# Fitting an antibody to a DUF306 protein

Target, a DUF306 domain-containing protein from Corynebacterium: MNRNDFYIGAWGSSEPHQPHLVFADAGAVSGSDGCNRLMGQWTVEDGVITFSQMASTMMYCESADTWLRGAVTAYVQGDVLHIADSEGKEIGTLPKDYTADG

Starting antibody Fv: VH: QVQLQQSGPRLVRPSQTLSLTCAISGDSTKPVLQAVSWIRQSPSRGLEWLGRTIYQSRPTNDYAVSVKSRITVNPDTSRNQFTLQLNSVTPEDTALYYCARFVLILDGKLTRKYYWGQGTLVTVSS VL: QSALTQPASVSGSPGQSITISCTGTSSDVGSSNGRSWYQQHPDKAPKVLLYEVSKRASGVSSRFSGSKSGNTASLTISGLQAEDQADYHCSSSASNKLSVFGGGTKLTVL

The two are predicted to dock like this:
């Protein structure tokens, strides 16, 4: 990637029913928890990502694991986004999606 | 009262390894997430970020491009310490070295705390 | 060369307002909202004033405010006081996983 914005872009999988996040320049984040669309804000300070103002749609999905909805903070190790809840417990990971960079 | 206590040599010869330790004391909180950065300061280059360890259950390290071939940061959570090692030093590595800690705690809401060590002036010369 | 550009010095008189700029030289560093400002008095470690462009760290006077337009972040100090005489550093926790500092600005209070 050129002077690449490492955080900017897609994390996880855009395949149906898969959790993913898309980070944008102006601090916007969007995606899906596998069931509902997610949207909110992201910032990074000293390598620590904080999510704020996260909202979701309200669909019911009987068999979806919607763990991504609990995201409060994150950090990157290698090419993997490690996501934690409000108590600092890691709740899941999203690998960088390089296929979106065409 | 949280304090970052820095220790390490003040004089290092060229080609040797510079090792500095940052010890955290007085903190009884359980952080949601913490990061310890190493930053140095010289008259010619100002403040220069060298690297960072992010720690939750295991460490994740990021290093500045200019030093990534020579630098290692090692957390020792059993002693609540973070160590910087910089290999193959030259006189251009002479600087005042700081450790700086960023921590997120849950105190009603997510709250940011920032701590800096006192600085360690390291001279690299023969 | 630093990816963040600050003026080398600024000056002002007590009671005035002054602004220190910090411009990213690329869109990835410049557009980041992970902009912080630090105050450093002689022989002391830097102290965080602002983070995330405009948010004040605990205990920081409301005389310090921040903004960002495009790739340029600005620190404004209103009601300038003698104790504000210090070096001021900006940083970006940019989208490339790295942190960078500007070259620093010396504020002289006349």
């Amino acid at each position: 990637m050129n002077r690449n914005d490492f955080y900017i872009g897609a994390w996880g999988s855009s395949e149906p029913h898969q959790p993913h996040l898309v980070f944008a320049d102006a601090g916007a984040v969007s995606g899906s928890d596998g069931c509902n669309r997610l949207m909110g804000q992201w910032t990074v300070e000293d390598g620590v990502i904080t999510f704020s103002q996260m909202a979701s749609t309200m669909m019911y999905c009987e068999s979806a694991d919607t763990w991504l909805r609990g995201a409060v903070t994150a950090y990157v190790q290698g090419d993997v986004l490690h996501i934690a809840d409000s108590e600092g417990k890691e709740i899941g990971t999203l690998p960088k999606d390089y296929t979106a960079d065409g | 009262q949280v304090q970052l206590q820095q220790s390490g040599p003040r004089l290092v010869r060229p080609s040797q390894t510079l090792s500095l330790t940052c010890a955290i004391s007085g903190d009884s909180t359980k952080p949601v997430l913490q990061a310890v950065s190493w930053i140095r300061q010289s008259p010619s280059r100002g403040l220069e970020w060298l690297g960072r360890t992010i720690y939750q259950s295991r460490p994740t390290n990021d290093y500045a491009v200019s030093v990534k071939s020579r630098i290692t940061v090692n957390p020792d959570t059993s002693r609540n310490q973070f160590t910087l090692q910089l290999n193959s030093v030259t006189p251009e590595d002479t600087a005042l070295y700081y450790c700086a800690r960023f921590v997120l705690i849950l105190d009603g809401k997510l709250t940011r705390k920032y701590y800096w060590g006192q600085g360690t002036l390291v001279t690299v010369s023969s | 060369q630093s990816a963040l550009t600050q003026p080398a010095s600024v000056s002002g008189s007590p009671g005035q307002s002054i602004t220190i700029s910090c411009t990213g030289t690329s869109s990835d560093v410049g557009s980041s909202n992970g902009r912080s400002w630090y105050q450093q008095h002689p022989d002391k470690a830097p102290k965080v004033l602002l983070y995330e462009v405009s948010k004040r760290a605990s205990g920081v006077s409301s005389r310090f405010s921040g903004s960002k337009s495009g790739n340029t972040a600005s620190l404004t100090i209103s009601g300038l006081q003698a104790e504000d005489q210090a070096d001021y550093h900006c940083s970006s926790s940019a989208s490339n996983k790295l942190s960078v500092f500007g070259g620093g600005t010396k504020l002289t209070v006349l």

Antibody residues are marked heavy or light; all others belong to the target. Numbering runs sequentially along each chain, without an antibody numbering scheme. All structures and outcomes here are computed, not measured.

The site centers on an acidic turn around Glu45 and Asp46, flanked by Val44 and Val48. The heavy chain also covers the strand from Val72 to Gln77 and the loop at Gly88, while the light chain reaches Asp5, Phe6 and Tyr7. Each candidate makes one edit to the template, the best design so far.

## 1. Light Ala94 to Phe

Problem: Does predicted binding go down after light Ala94 to Phe?

Solution: Yes, sharply. In CDR-L3, alanine only grazes Tyr7 and Val44. Phenylalanine leaves no reliable model of the complex, suggesting there is no room for a ring.

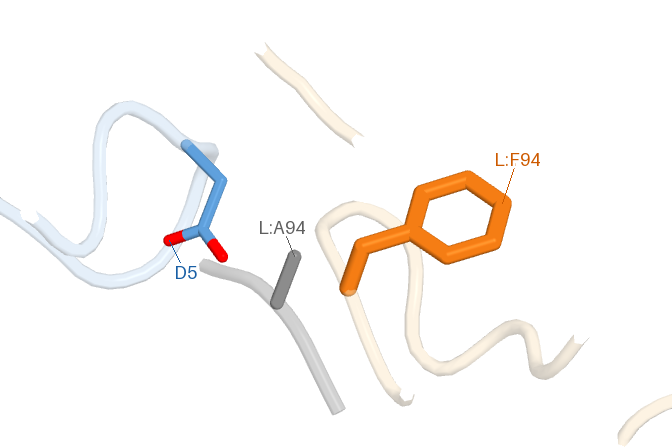
Light Ala94 to Phe with Asp5, showing the old side chain in gray, the new in orange and the target in blue. Throughout, dashed lines are the polar contacts of just the one model drawn; only those that persist from model to model count as bonds in the text.

## 2. Heavy Phe102 to Lys

Problem: Say we introduce heavy Phe102 to Lys. Gain, loss or no real change?

Solution: A predicted loss. The CDR-H3 ring rests against Asp46 and Val48, and the lysine variant cannot be placed confidently. A positive charge near the acidic turn apparently cannot replace aromatic packing.

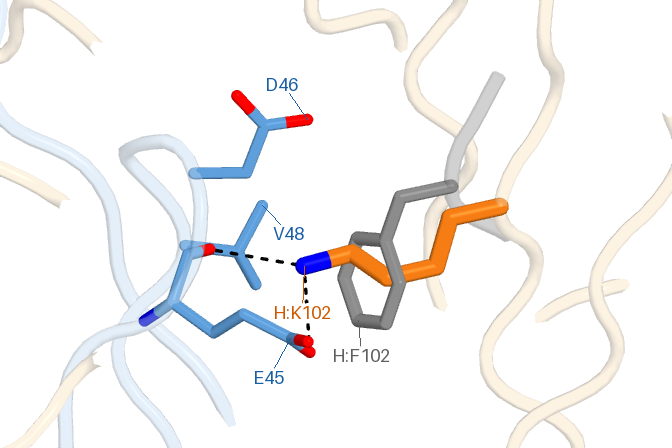
Heavy Phe102 to Lys, with Glu45, Asp46 and Val48.

## 3. Heavy Val32 to His

Problem: Would you keep heavy Val32 to His or drop it?

Solution: Either way; predicted binding hardly shifts. Valine in CDR-H1 touches Gly88. Histidine also reaches Ser86 and hydrogen-bonds to Thr73 and the Gly88 backbone. Those bonds may only repay the cost of displacing water. Ties leave the template unchanged.

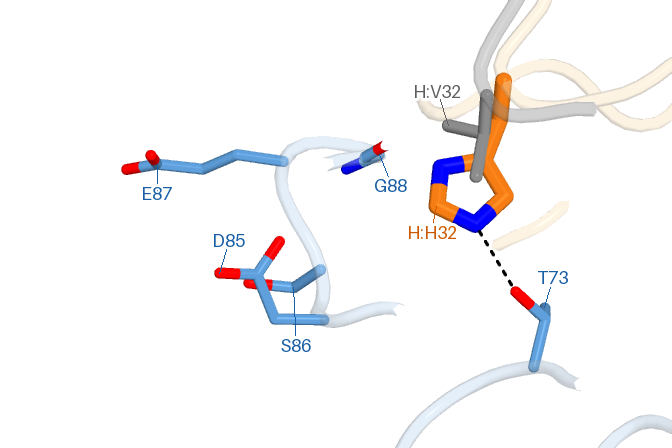
Heavy Val32 to His, with Thr73, Ser86 and Gly88.

## 4. Heavy Leu110 to Phe

Problem: Pick the word for predicted binding after heavy Leu110 to Phe: stronger or weaker?

Solution: Much weaker. Leucine in CDR-H3 sits against Val72, whereas phenylalanine yields no dependable binding geometry. The rigid ring probably crowds this strand.

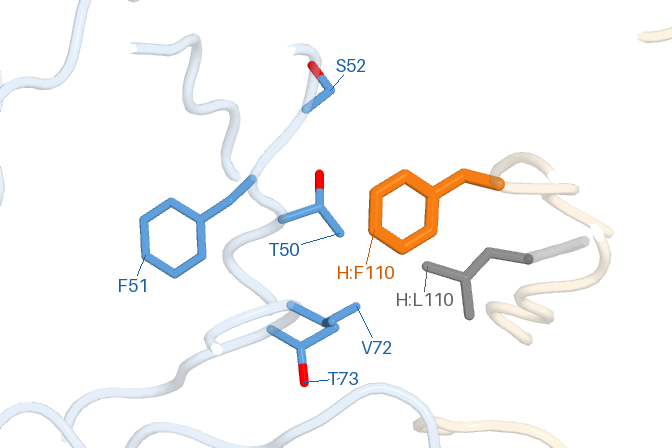
Heavy Leu110 to Phe, with Thr50, Val72 and Thr73.

## 5. Heavy Thr60 to Asn

Problem: Does heavy Thr60 to Asn lower predicted binding?

Solution: No, it stays level. Asparagine keeps this CDR-H2 position against Gln77, adds Tyr75 and hydrogen-bonds to the Val76 backbone. Losses elsewhere, including a backbone bond between light Ser95 and Tyr7, may offset these additions.

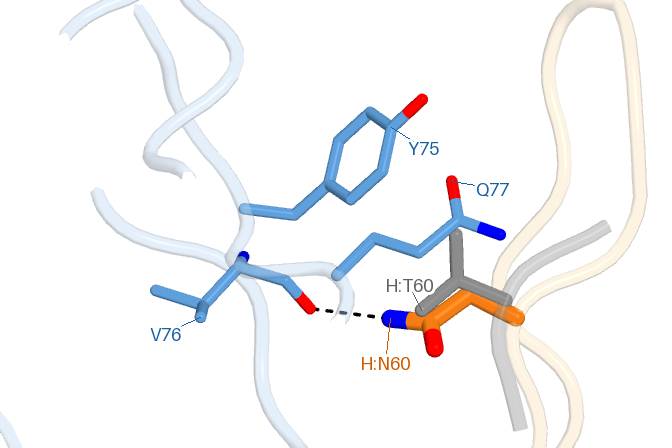
Heavy Thr60 to Asn, with Tyr75, Val76 and Gln77.

## 6. Heavy Leu106 to Arg

Problem: Suppose we change heavy Leu106 to Arg. Gain, loss or no real change?

Solution: No real change is predicted. Leucine in CDR-H3 skims Ser86; the longer arginine lies against Ser86 and Glu87. It forms no salt bridge with the glutamate, so its charge may contribute little.

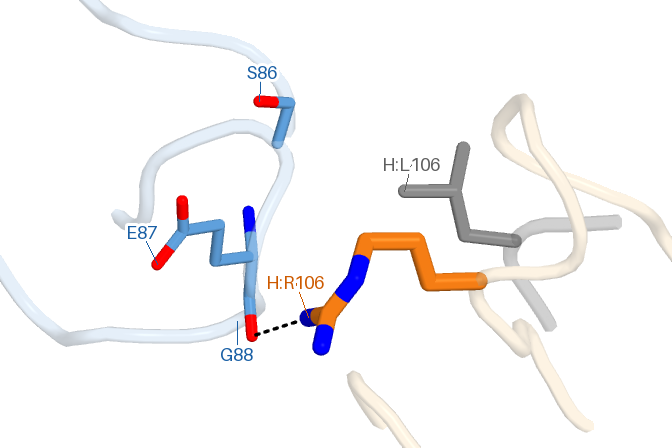
Heavy Leu106 to Arg, with Ser86, Glu87 and Gly88.

## 7. Light Ser93 to Arg

Problem: Should we keep or drop light Ser93 to Arg?

Solution: Drop it; predicted binding suffers badly. This CDR-L3 serine touches Val44 and hydrogen-bonds to the Asp46 backbone. With arginine, no convincing complex emerges. Its bulk probably outweighs any attraction to the acidic turn.

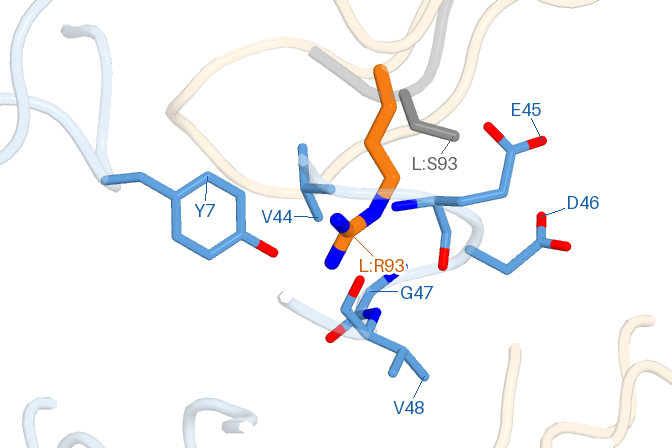
Light Ser93 to Arg, laid onto the template's pose, with Tyr7, Val44 and Asp46.

## 8. Heavy Leu110 to Val

Problem: Is predicted binding stronger or weaker with heavy Leu110 to Val?

Solution: Neither; about equal. The shorter valine gives up Val72 and only brushes Thr50, while heavy Leu106 settles against Ser86. Taken with candidate 4, this suggests that avoiding bulk matters more here than reaching Val72.

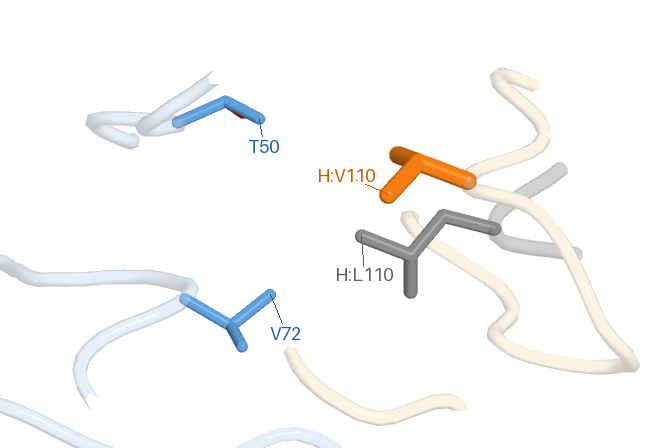
Heavy Leu110 to Val, with Thr50 and Val72.

## 9. Light Ser93 to Lys

Problem: After light Ser93 to Lys, does predicted binding fall?

Solution: Yes, it falls. Serine's fit against Val44 and the Asp46 backbone gives way to an uncertain pose. The penalty is smaller than arginine's, but both long, positive side chains seem ill suited to this space.

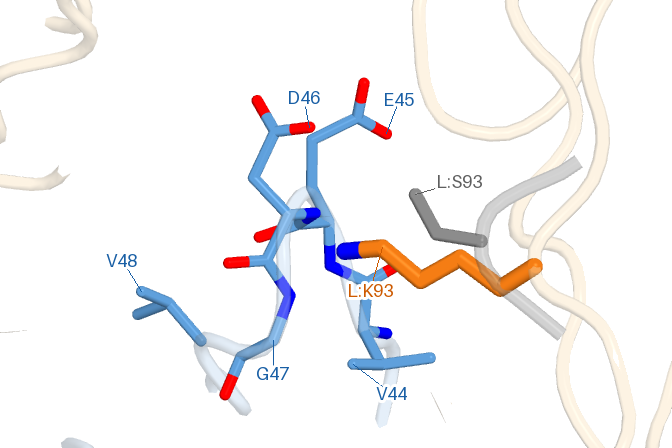
Light Ser93 to Lys, laid onto the template's pose, with Val44, Glu45 and Asp46.

## 10. Light Asp28 to Pro

Problem: Say we build in light Asp28 to Pro. Gain, loss or no real change?

Solution: No real change in modelled binding. The CDR-L1 aspartate lies near the likewise negative Asp5, and proline replaces that pairing with packing. Water may already screen the repulsion.

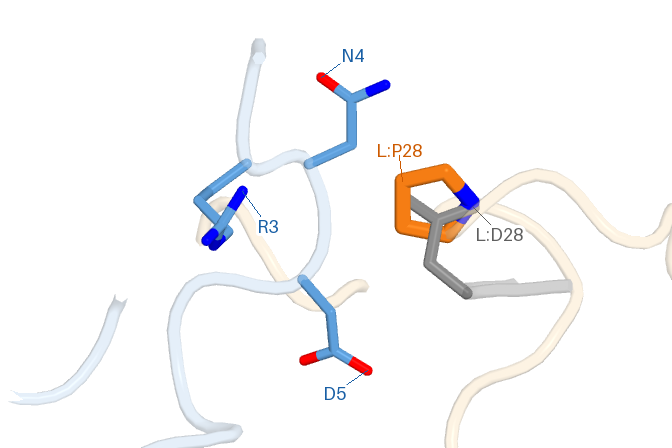
Light Asp28 to Pro, with Arg3, Asn4 and Asp5.

## 11. Heavy Gln56 to Tyr

Problem: Would you keep or drop heavy Gln56 to Tyr?

Solution: Either way; computed binding holds steady. Glutamine in CDR-H2 hydrogen-bonds to the Gly88 backbone. Tyrosine retains that bond, adds one to the Glu90 backbone and spreads over Tyr75 and Ala84. The contacts do not explain the tie, and the template keeps glutamine.

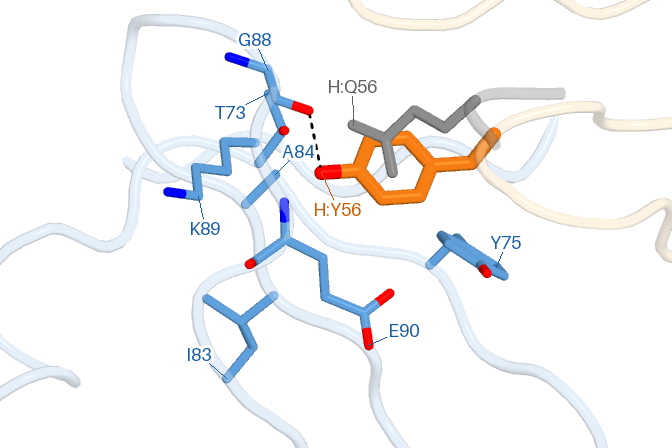
Heavy Gln56 to Tyr, with Tyr75, Ala84, Gly88 and Glu90.

## 12. Light Ser99 to Thr

Problem: Which describes predicted binding after light Ser99 to Thr: stronger or weaker?

Solution: Neither. Serine in CDR-L3 just reaches Asp46, and threonine makes no lasting target contact. Nearby, light Ser95 loses contacts with Asp5 and Phe6, yet the extra methyl group seems tolerable.

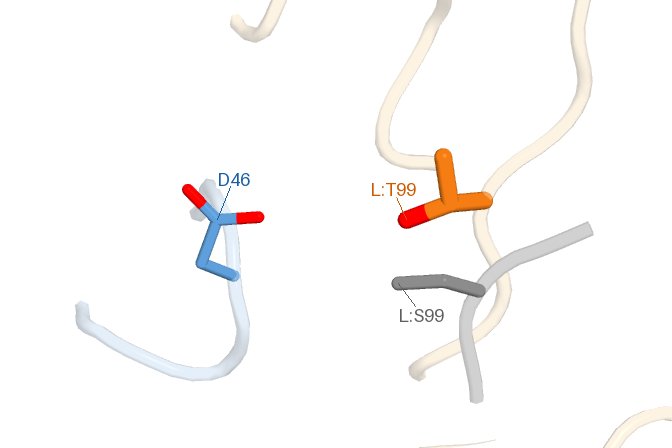
Light Ser99 to Thr, with Asp46.

## 13. Light Lys97 to Gly

Problem: Does predicted binding go down with light Lys97 to Gly?

Solution: No, it goes up instead. Lysine lies against Phe6 and Tyr7, which glycine hardly reaches. Elsewhere, however, heavy Arg52 gains a salt bridge to Asp46, heavy Phe102 meets Glu45 and light Ser31 meets Asp25. Glycine may let CDR-L3 relax, seating the antibody better on the acidic turn. This candidate becomes the template.

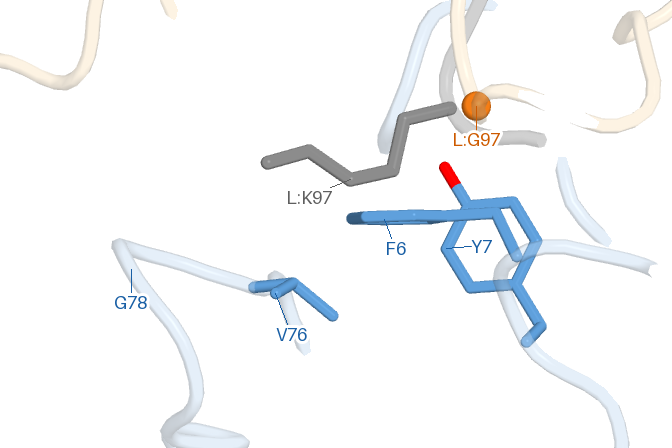
Light Lys97 to Gly, with Phe6, Tyr7 and Val76.

## 14. Light Ser99 to Tyr

Problem: Suppose we introduce light Ser99 to Tyr. Gain, loss or no real change?

Solution: A large predicted loss. In this template, serine hydrogen-bonds to Asp46; with tyrosine, the antibody finds no trustworthy placement. Since threonine is tolerated without that contact, ring size is the likelier cause.

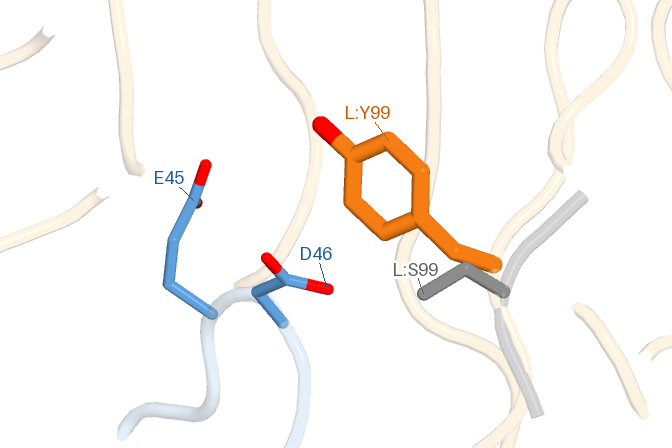
Light Ser99 to Tyr, with Glu45 and Asp46.

## 15. Light Gly34 to Phe

Problem: Is light Gly34 to Phe one to keep or drop?

Solution: Keep it; predicted binding improves greatly. Glycine in CDR-L1 scarcely meets Val44, whereas phenylalanine presses against both Trp42 and Val44, probably burying hydrophobic surface that glycine leaves exposed. Light Tyr51 also reaches Glu45, and heavy Thr60 hydrogen-bonds to Gln77. This is the new template.

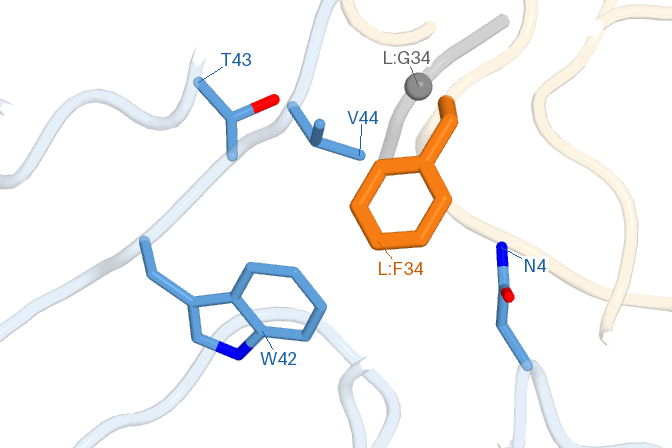
Light Gly34 to Phe, with Trp42, Thr43 and Val44.

## 16. Light Ser32 to Thr

Problem: Does light Ser32 to Thr make predicted binding stronger or weaker?

Solution: Neither; about equal. Neither side chain holds a target contact from this CDR-L1 position, which probably explains the tie, despite added hydrogen bonds elsewhere to Thr50 and Asp46.

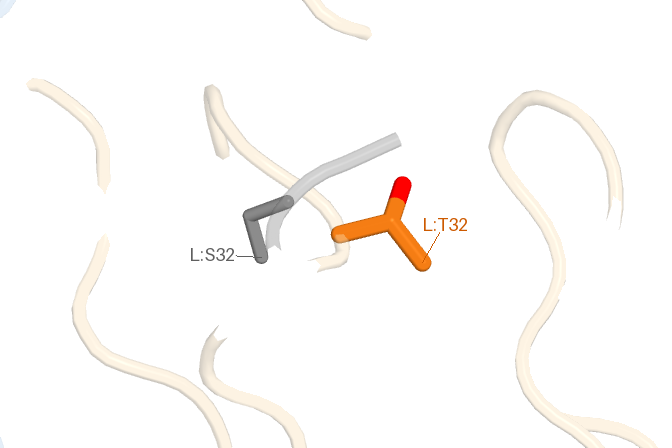
Light Ser32 to Thr, with no target residue close enough to draw.

## 17. Heavy Leu33 to Ile

Problem: After heavy Leu33 to Ile, does predicted binding decline?

Solution: No, it rises. Leucine in CDR-H1 spans Val48 and Tyr75; isoleucine keeps both and adds Thr73. Heavy Gln56 also switches its hydrogen bond from the Gly88 backbone to Thr73. Branching nearer the backbone seems to fit these strands better, and the edit joins the template.

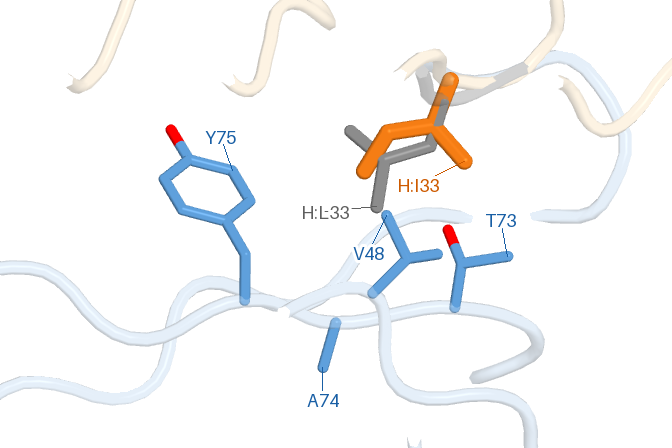
Heavy Leu33 to Ile, with Val48, Thr73 and Tyr75.

## 18. Light Asn33 to Ile

Problem: Say we change light Asn33 to Ile. Gain, loss or no real change?

Solution: No real change is expected. Asparagine in CDR-L1 hydrogen-bonds to the Asp25 backbone; isoleucine instead leans on Asp25, Ala26 and Trp42. The trade appears even, so the template stands.

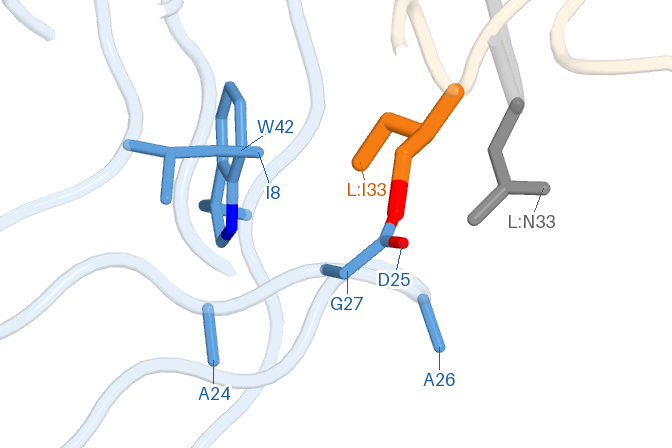
Light Asn33 to Ile, with Asp25, Ala26 and Trp42.

## What this target wants

The best design is candidate 17, combining light Lys97 to Gly, light Gly34 to Phe and heavy Leu33 to Ile. Its interface is confidently modelled, and its predicted binding far exceeds that of the starting antibody.

Final antibody Fv: VH: QVQLQQSGPRLVRPSQTLSLTCAISGDSTKPVIQAVSWIRQSPSRGLEWLGRTIYQSRPTNDYAVSVKSRITVNPDTSRNQFTLQLNSVTPEDTALYYCARFVLILDGKLTRKYYWGQGTLVTVSS VL: QSALTQPASVSGSPGQSITISCTGTSSDVGSSNFRSWYQQHPDKAPKVLLYEVSKRASGVSSRFSGSKSGNTASLTISGLQAEDQADYHCSSSASNGLSVFGGGTKLTVL

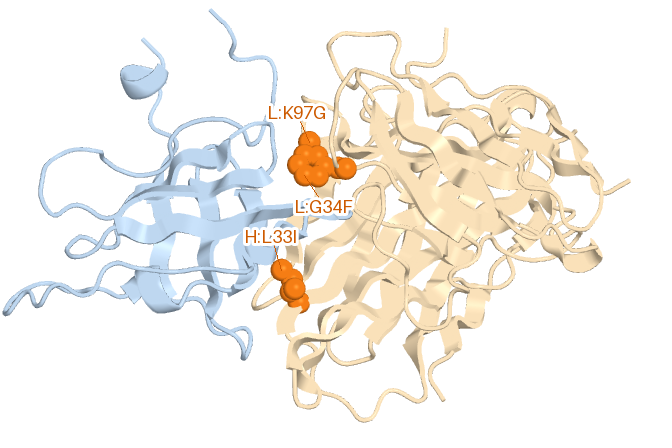
The final complex, with the target pale blue, the antibody pale orange and side chains that differ from the start as orange spheres.

The predictions favor surrounding the acidic turn with well-placed charges and hydrogen-bond donors. Heavy Arg52, heavy Ser37 and heavy Trp49 engage Asp46, while heavy Arg112 and heavy Tyr114 engage Glu45. On either side, they favor hydrophobic packing: the ring of light Phe34 on Trp42 and Val44, that of heavy Phe102 on Val48, and branched heavy Ile33 across Val48, Thr73 and Tyr75.

In CDR-L3, they favor small residues, with glycine at light 97. They argue against long, positive side chains at light 93, lysine at heavy 102, and aromatic rings at light 94, light 99 or heavy 110. Extra contacts around the Ser86 to Glu90 loop are tolerated but bring no clear predicted gain on their own.